The target was the nucleoside diphosphate kinase regulator from Hymenobacteraceae, or possibly one domain of it. Its site was a largely hydrophobic surface, where residues from strands and a helix were bordered by proline-containing loops.

Target sequence: MNTIYLTEKDYQRLLTLVQAQRHVNGTSSVEALGKELKRAKVVAPEEIPVDVITMNSTVRLKELKSKAEMIVTIVYPKEVDLPSRKISVLAPIGTAVLGCRVGDKIDWPLPQGTATYRVEELIYQPEAAGDFHL

Starting minibinder, 68 residues: SEEERVRYFRRKSEEKLRRIMREDGEITREDLYGLYLVASMLFGKEIAERLFREFKRAARRIRREAAQ

Predicted starting complex, target first:
Amino acid sequence: MNTIYLTEKDYQRLLTLVQAQRHVNGTSSVEALGKELKRAKVVAPEEIPVDVITMNSTVRLKELKSKAEMIVTIVYPKEVDLPSRKISVLAPIGTAVLGCRVGDKIDWPLPQGTATYRVEELIYQPEAAGDFHL
Amino acid sequence: SEEERVRYFRRKSEEKLRRIMREDGEITREDLYGLYLVASMLFGKEIAERLFREFKRAARRIRREAAQ
Repeated sequence: MNTIYLTEKDYQRLLTLVQAQRHVNGTSSVEALGKELKRAKVVAPEEIPVDVITMNSTVRLKELKSKAEMIVTIVYPKEVDLPSRKISVLAPIGTAVLGCRVGDKIDWPLPQGTATYRVEELIYQPEAAGDFHL
Repeated sequence: SEEERVRYFRRKSEEKLRRIMREDGEITREDLYGLYLVASMLFGKEIAERLFREFKRAARRIRREAAQ
């Protein structure tokens, strides 16, 4: 059982975001994030495990078959910027990686099979760096 | 907007397909599914399926151009 850890600040911001998005469009990513929030463990920033993907974290993912790597930063929607690899937490990949830990595997459906990505490295976690204002 | 982000991704994807044809001499099914995978991660299944059809059409054009 994977425990998803969040700061109180991010928990409240994510909850507000999900509630607002359900009124506009209730995508499967919004509903999935809502379910994750219900079981999140809310802790002080200093208590976030150093290997957990949180908001504003930058993570490297590696597809196990092809060995292709992907670097993404998970951000709130207003901060999305594809050229700089800033991806919305509401995007399918954002919802899927939030709360994962280094070493976790994510299966992604393809028309003719499944790709498996592993969380290879947490390049930047704001909480571990002491960036609590993010 | 999402529309602007989709257009950006489509452009970069076609640039990548042209680079693959130039460097490898062929565009494989695995190359196209790789683009679908990223599209699905960024935009979801519906948009990714639309883009995949566009990527297949782009690959056909690029192959024709290379054969001339």

Every structure and binding outcome described here came from computation rather than experiment.

In the starting model, R5 and Y8 on the binder's first helix lay against the target loop carrying V80, L82 and P83. On the second helix, binder Y33, Y36, L37 and S40 faced the target stretch from W108 to Y117. Binder M41 sat among target M70, I93, W108 and Y117, and binder L42 met target I87. All mutations were in the binder, and each mutant was built on and compared with the reference, the best design up to that point.

## Mutant 1: Y33L and L37F

Relative to the reference, Y33L with L37F seemed to disfavor complex formation in the prediction. Binder Y33 had rested against target P111 and hydrogen-bonded to target Q112, while binder L37 had contacted target W108, L110, A115 and Y117. The mutant could not be placed reliably on the target. A rigid phenyl ring may have crowded that patch, but the two mutations were not separated. Neither was kept.

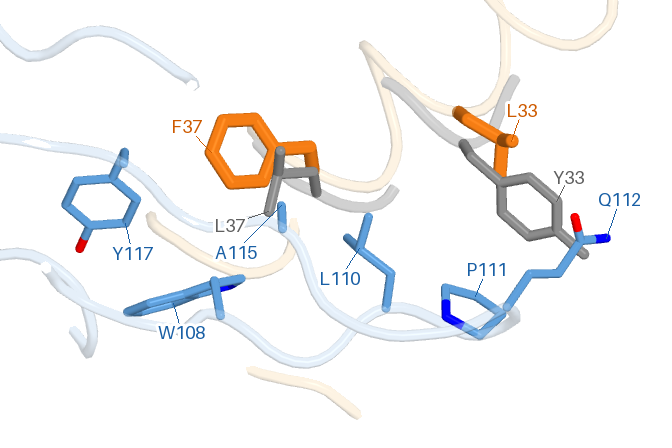
Y33L and L37F near target W108, L110, P111, Q112 and Y117, with old side chains in gray, new ones in orange and target residues in blue. These views use one predicted model apiece and draw its polar contacts as dashes; the text counts only contacts that most of the models share.

## Mutant 2: Y33D and L42F

Honestly, the Y33D and L42F mutant looked like an improvement in predicted binding. The short aspartate gave up the tyrosine's contacts with target P111 and Q112. Farther along the second helix, F42 kept the leucine's contact with target I87 and also reached M70, L82 and I93, while binder F43 settled against target L82. Broader hydrophobic coverage was a plausible cause, though the pair could not show which mutation helped. Both were carried forward in the new reference.

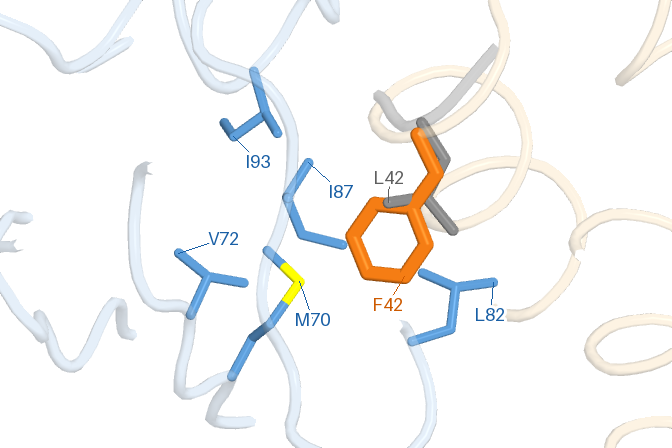
L42F with target M70, V72, L82, I87 and I93.

## Mutant 3: M41L and F43I

M41L and F43I, when placed in the reference, shifted predicted binding very unfavorably. Binder M41 had combined its hydrophobic contacts with a backbone-to-backbone hydrogen bond to target I93, and binder F43 had leaned on target L82. Both replacements were nonpolar, yet no dependable bound structure emerged, suggesting that shape mattered at one or both positions. The pair was dropped.

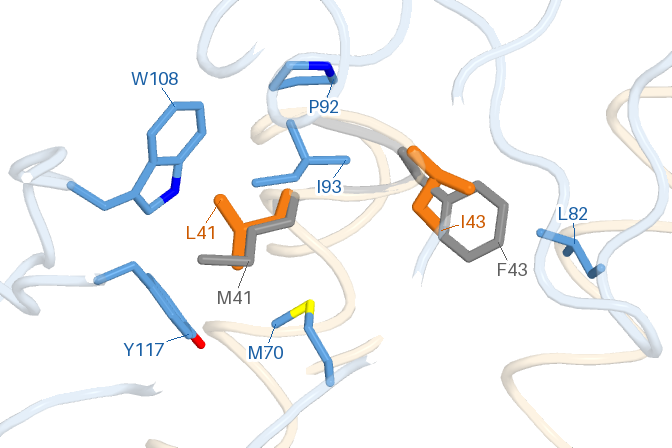
M41L and F43I with target M70, L82, I93, W108 and Y117.

## Mutant 4: Y8K and G44M

Y8K with G44M greatly weakened predicted binding. Binder Y8 had covered target L82 and P83, whereas binder G44, in the loop after the second helix, had only grazed target P92. The mutant's placement was uncertain. Lysine may have been a poor substitute for a ring on that nonpolar surface, or the loop may have needed glycine's backbone freedom. The reference stood.

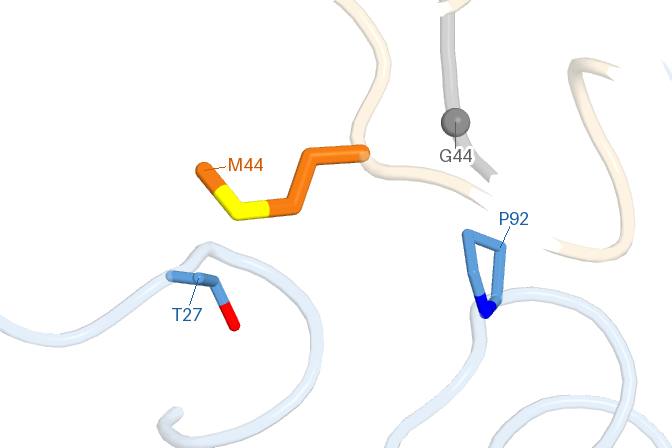
G44M with target T27 and P92.

## Mutant 5: M41L and G44V

Compared with the reference, M41L with G44V appeared to strongly disfavor the modelled complex. No trustworthy arrangement showed what became of the methionine's pocket contacts or the glycine's light touch on target P92. Valine restricts the backbone and might have strained the binder loop, but its effect could not be separated from that of M41L. Both were discarded.

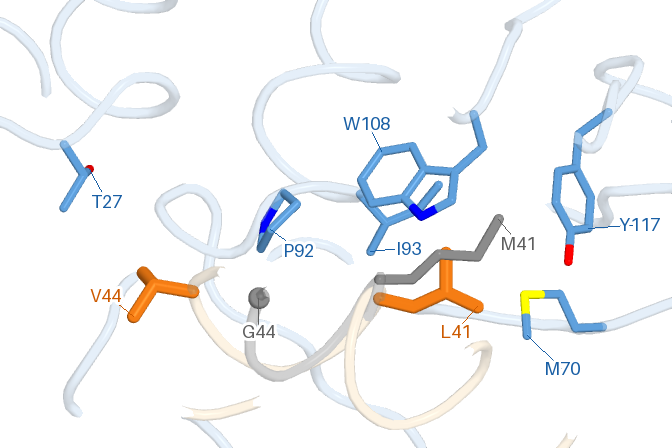
M41L and G44V with target T27, M70, P92, I93, W108 and Y117.

## Mutant 6: F43V

The F43V mutant looked like a large step backward in predicted binding and was not kept. Unlike phenylalanine, valine at the end of the second helix held no lasting contact with target L82. Binder F9 met that leucine instead, and binder R5 lost target V80. These changes on the first helix suggested that the ring had also helped position the binder's own helices.

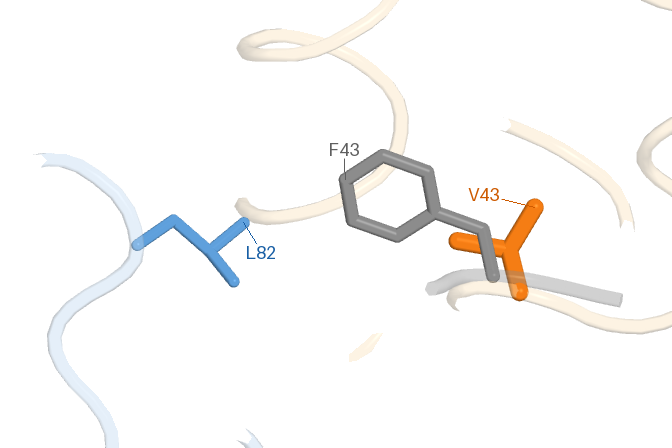
F43V with target L82.

## Mutant 7: M41I

Introduced into the reference, M41I shifted computed binding sharply for the worse and was rejected. Methionine had nestled among target M70, I93, W108 and Y117, but with isoleucine the binder found no convincing position. Isoleucine branches next to the backbone and probably could not follow the path of the longer, flexible chain.

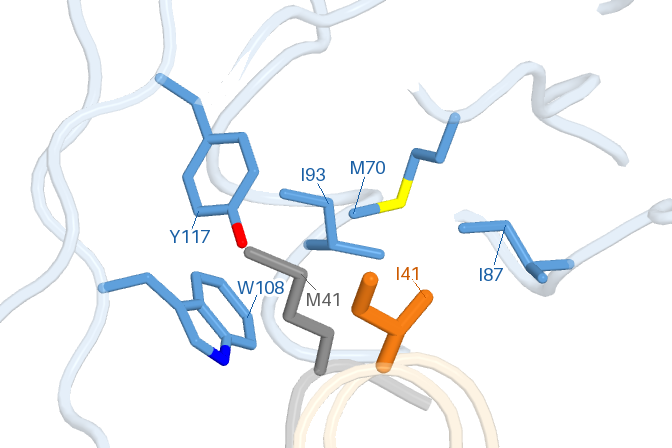
M41I with target M70, I87, I93, W108 and Y117.

## Mutant 8: S40Q and M41L

S40Q with M41L severely weakened modelled binding. Binder S40 had hydrogen-bonded to target W108, which also lined the methionine's pocket. Glutamine can form hydrogen bonds too, but may have been too long here. The complex was too uncertain to check this, and M41L again confounded the result. Neither mutation was retained.

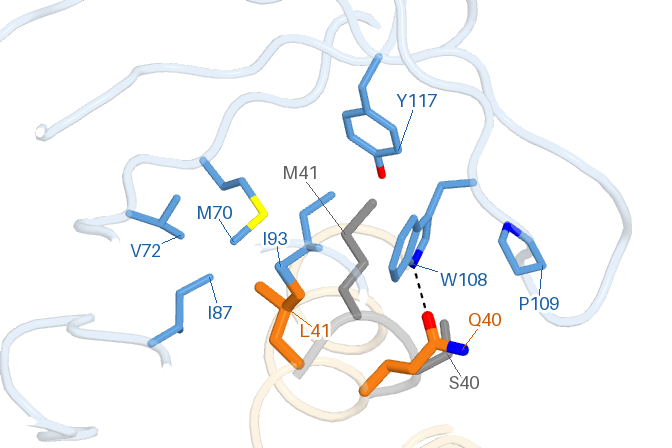
S40Q and M41L with target M70, I93, W108, P109 and Y117.

## Mutant 9: K12L

Relative to the reference, K12L seemed to leave predicted complex formation unaffected. Neither lysine nor leucine at this first-helix position engaged the target consistently, so the added hydrophobic surface apparently had no partner. Binder F43 lost its contact with target L82 at no evident cost. The reference kept K12.

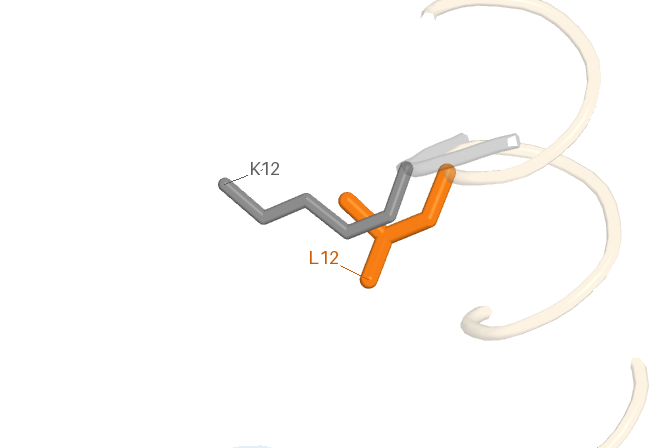
K12L, with no target residue close enough to be drawn.

## Mutant 10: K45F

Honestly, the K45F mutant looked like a wash in the prediction. The lysine, on the third helix, had made no persistent target contact. Phenylalanine reached target W108 and P109, and binder D33 gained a hydrogen bond to target Q112. The contacts did not explain the lack of benefit, and K45F was left out.

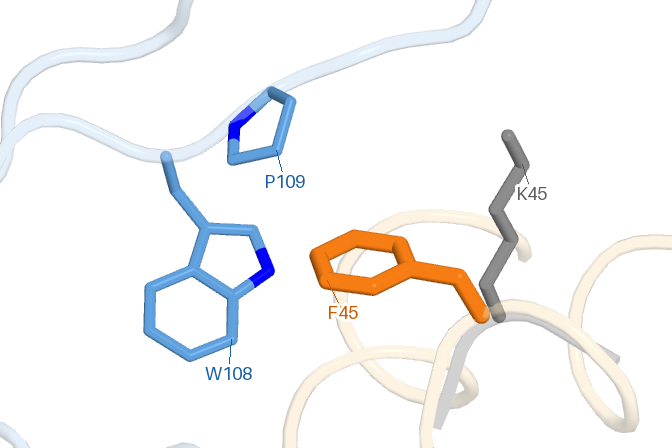
K45F with target W108 and P109.

## Mutant 11: R5E

R5E, when placed in the reference, left predicted binding about where it was. Like arginine, glutamate lay against target V80 and L82. It added a hydrogen bond to the backbone of target L82 but brought negative charge close to target D81, effects that may have cancelled. Binder F9 and V38 picked up target L82 and M70, respectively, while binder F43 lost target L82. R5 stayed.

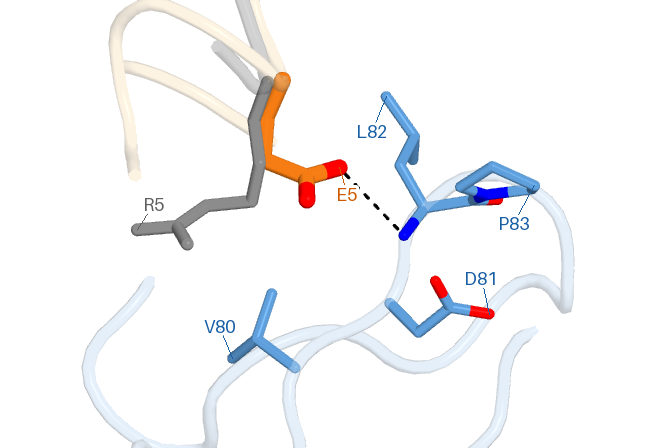
R5E with target V80, D81, L82 and P83.

## Mutant 12: M41Y

M41Y drastically weakened predicted binding and was dropped. In place of the methionine's well-defined seat against target I93 and W108, there was no credible docked structure. A bulky, rigid ring with a polar tip probably fitted this hydrophobic pocket poorly.

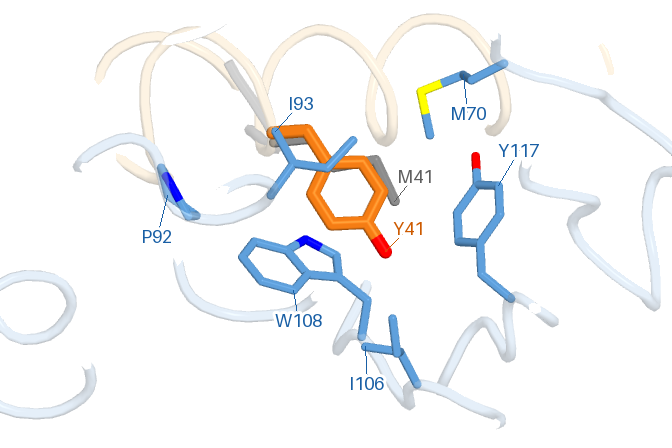
M41Y with target M70, P92, I93, I106, W108 and Y117.

## Mutant 13: M41L

Against the reference, M41L alone seemed to disfavor the computed complex. Leucine preserved the backbone hydrogen bond and the contacts with target I93, W108 and Y117, but lost target M70, likely for lack of reach. It was the mildest single replacement for methionine so far, which implied that F43I, G44V and S40Q had each added damage when paired with it. M41 remained.

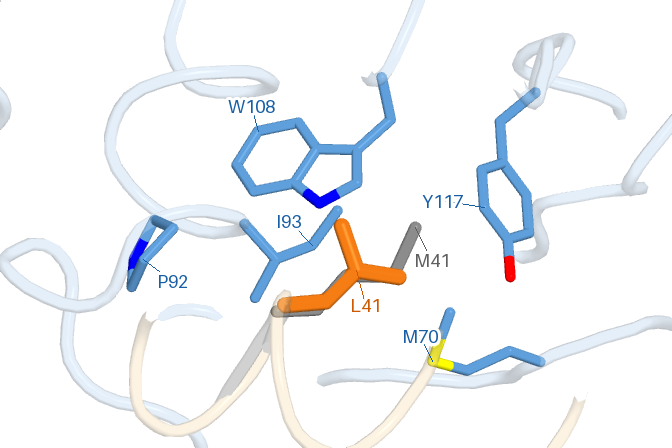
M41L with target M70, P92, I93, W108 and Y117.

## Mutant 14: G34R

The G34R mutant looked like an improvement in modelled binding and became the reference. Glycine had made no stable target contact, and arginine only brushed target A68, too little to explain the gain. Since glycine tends to destabilize helices, its replacement may have steadied the binder's second helix.

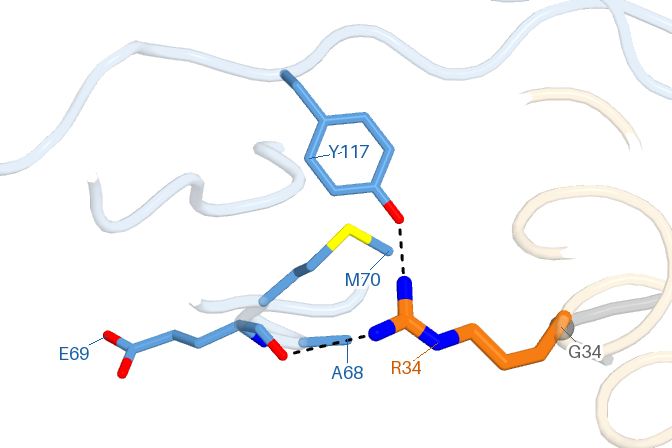
G34R with target A68, E69, M70 and Y117.

## Mutant 15: Y36I

Y36I, placed in the updated reference, shifted predicted binding unfavorably and was not adopted. The tyrosine had extended from the second helix onto target L110 and P111, whereas isoleucine maintained no contact. Aromatic rings pack well against proline, and the shorter, branched chain probably could not span the gap.

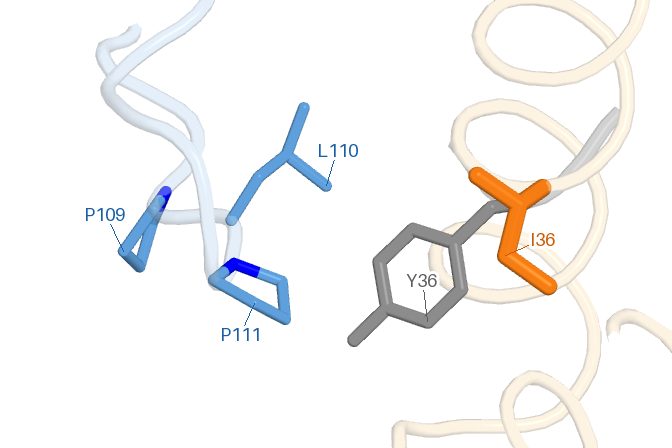
Y36I with target P109, L110 and P111.

## Mutant 16: R29M and M41V

R29M with M41V greatly weakened computed binding. Binder R29, early in the second helix, had merely skimmed target P111 and Q112, while binder M41 had occupied the central pocket. The mutant's binding mode was unresolved. The short, branched valine was the likelier cause, given the other replacements at position 41, but it was not tested alone. Both were set aside.

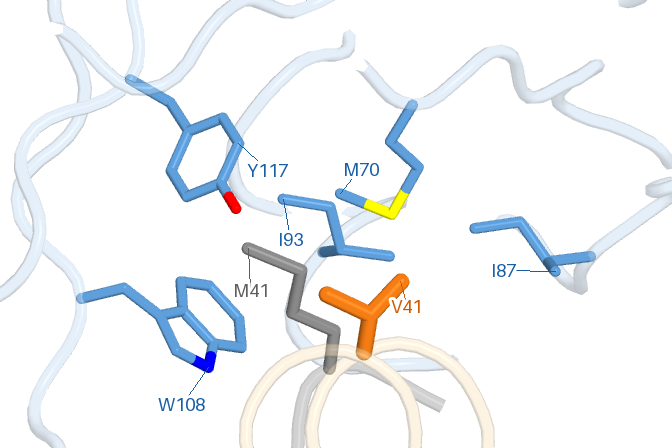
M41V with target M70, I87, I93, W108 and Y117.

## Mutant 17: L37A

Relative to the reference, L37A seemed to favor predicted complex formation, and it was carried forward. Leucine had pressed against target L110 and Y117, whereas alanine only lightly met these and target W108. Meanwhile, binder D33 gained target L110 and binder F42 gained target V72. The smaller side chain may have let the second helix sit closer, a reading also consistent with the loss seen in the pair containing L37F.

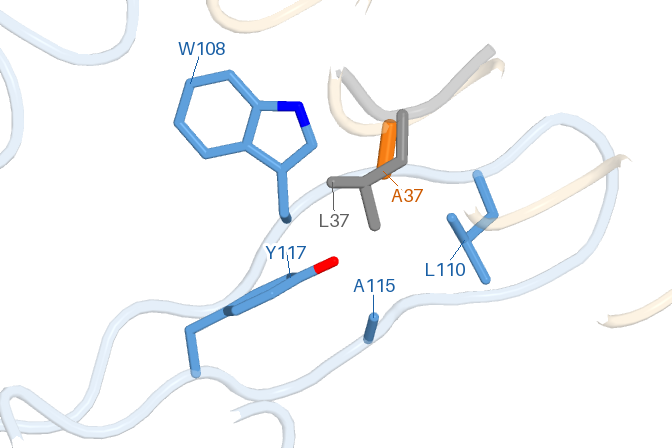
L37A with target W108, L110, A115 and Y117.

## Mutant 18: F42L

Honestly, the F42L mutant looked like a wash for predicted binding. Restoring leucine kept the contacts with target L82 and I87 but gave up M70 and V72, and binder V38 also lost target M70. The ring's wider coverage thus appeared dispensable in this background, a caution against crediting L42F alone for the earlier gain. The reference kept F42.

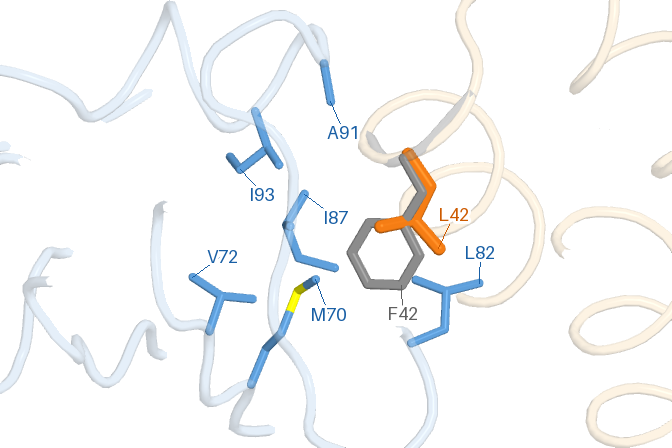
F42L with target M70, V72, L82, I87, A91 and I93.

## The best design

The best design came from mutant 17 and carried Y33D, G34R, L37A and L42F. Its predicted binding was far better than that of the starting design, and its interface was modelled with confidence.

Final sequence: SEEERVRYFRRKSEEKLRRIMREDGEITREDLDRLYAVASMFFGKEIAERLFREFKRAARRIRREAAQ

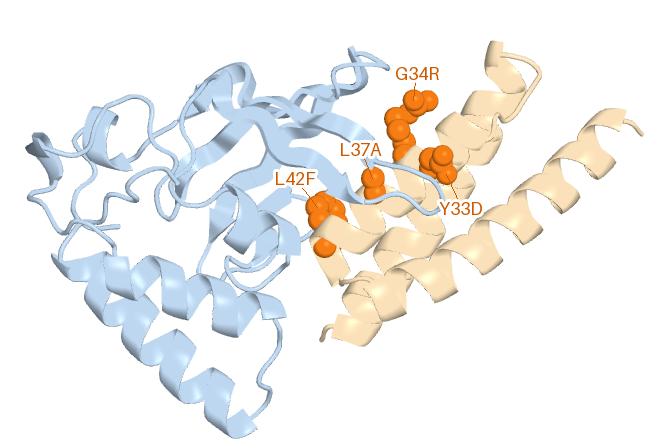
The whole final complex, with the target in pale blue, the binder in pale orange and the side chains changed by Y33D, G34R, L37A and L42F as orange spheres.

## What this target wants from a binder

The predictions favored a helix anchored by methionine at binder position 41, its side chain among target M70, I93, W108 and Y117 and its backbone hydrogen-bonded to target I93. They also favored tyrosine at binder position 36, against target L110 and P111, and accepted either phenylalanine or leucine at 42. Along the same helix, they preferred small alanine to leucine at 37 and arginine to glycine at 34, and did not require tyrosine at 33.

Binder S40, hydrogen-bonded to target W108, and binder Y8, against target L82 and P83, appeared worth preserving along with the loop glycine at 44, although each was changed only in a pair. Binder R5 on target V80 and L82, binder V38 on target M70 and binder F52 on target P111 completed the interface. Position 5 tolerated glutamate, and the other two were never mutated.

The predictions argued against branched or aromatic side chains at binder position 41, isoleucine at 36 and probably extra bulk at 37. They also disfavored shrinking binder F43, even though its own target contact came and went. Adding a hydrophobic side chain at binder position 12 or 45 brought no predicted benefit, even when it created new contacts.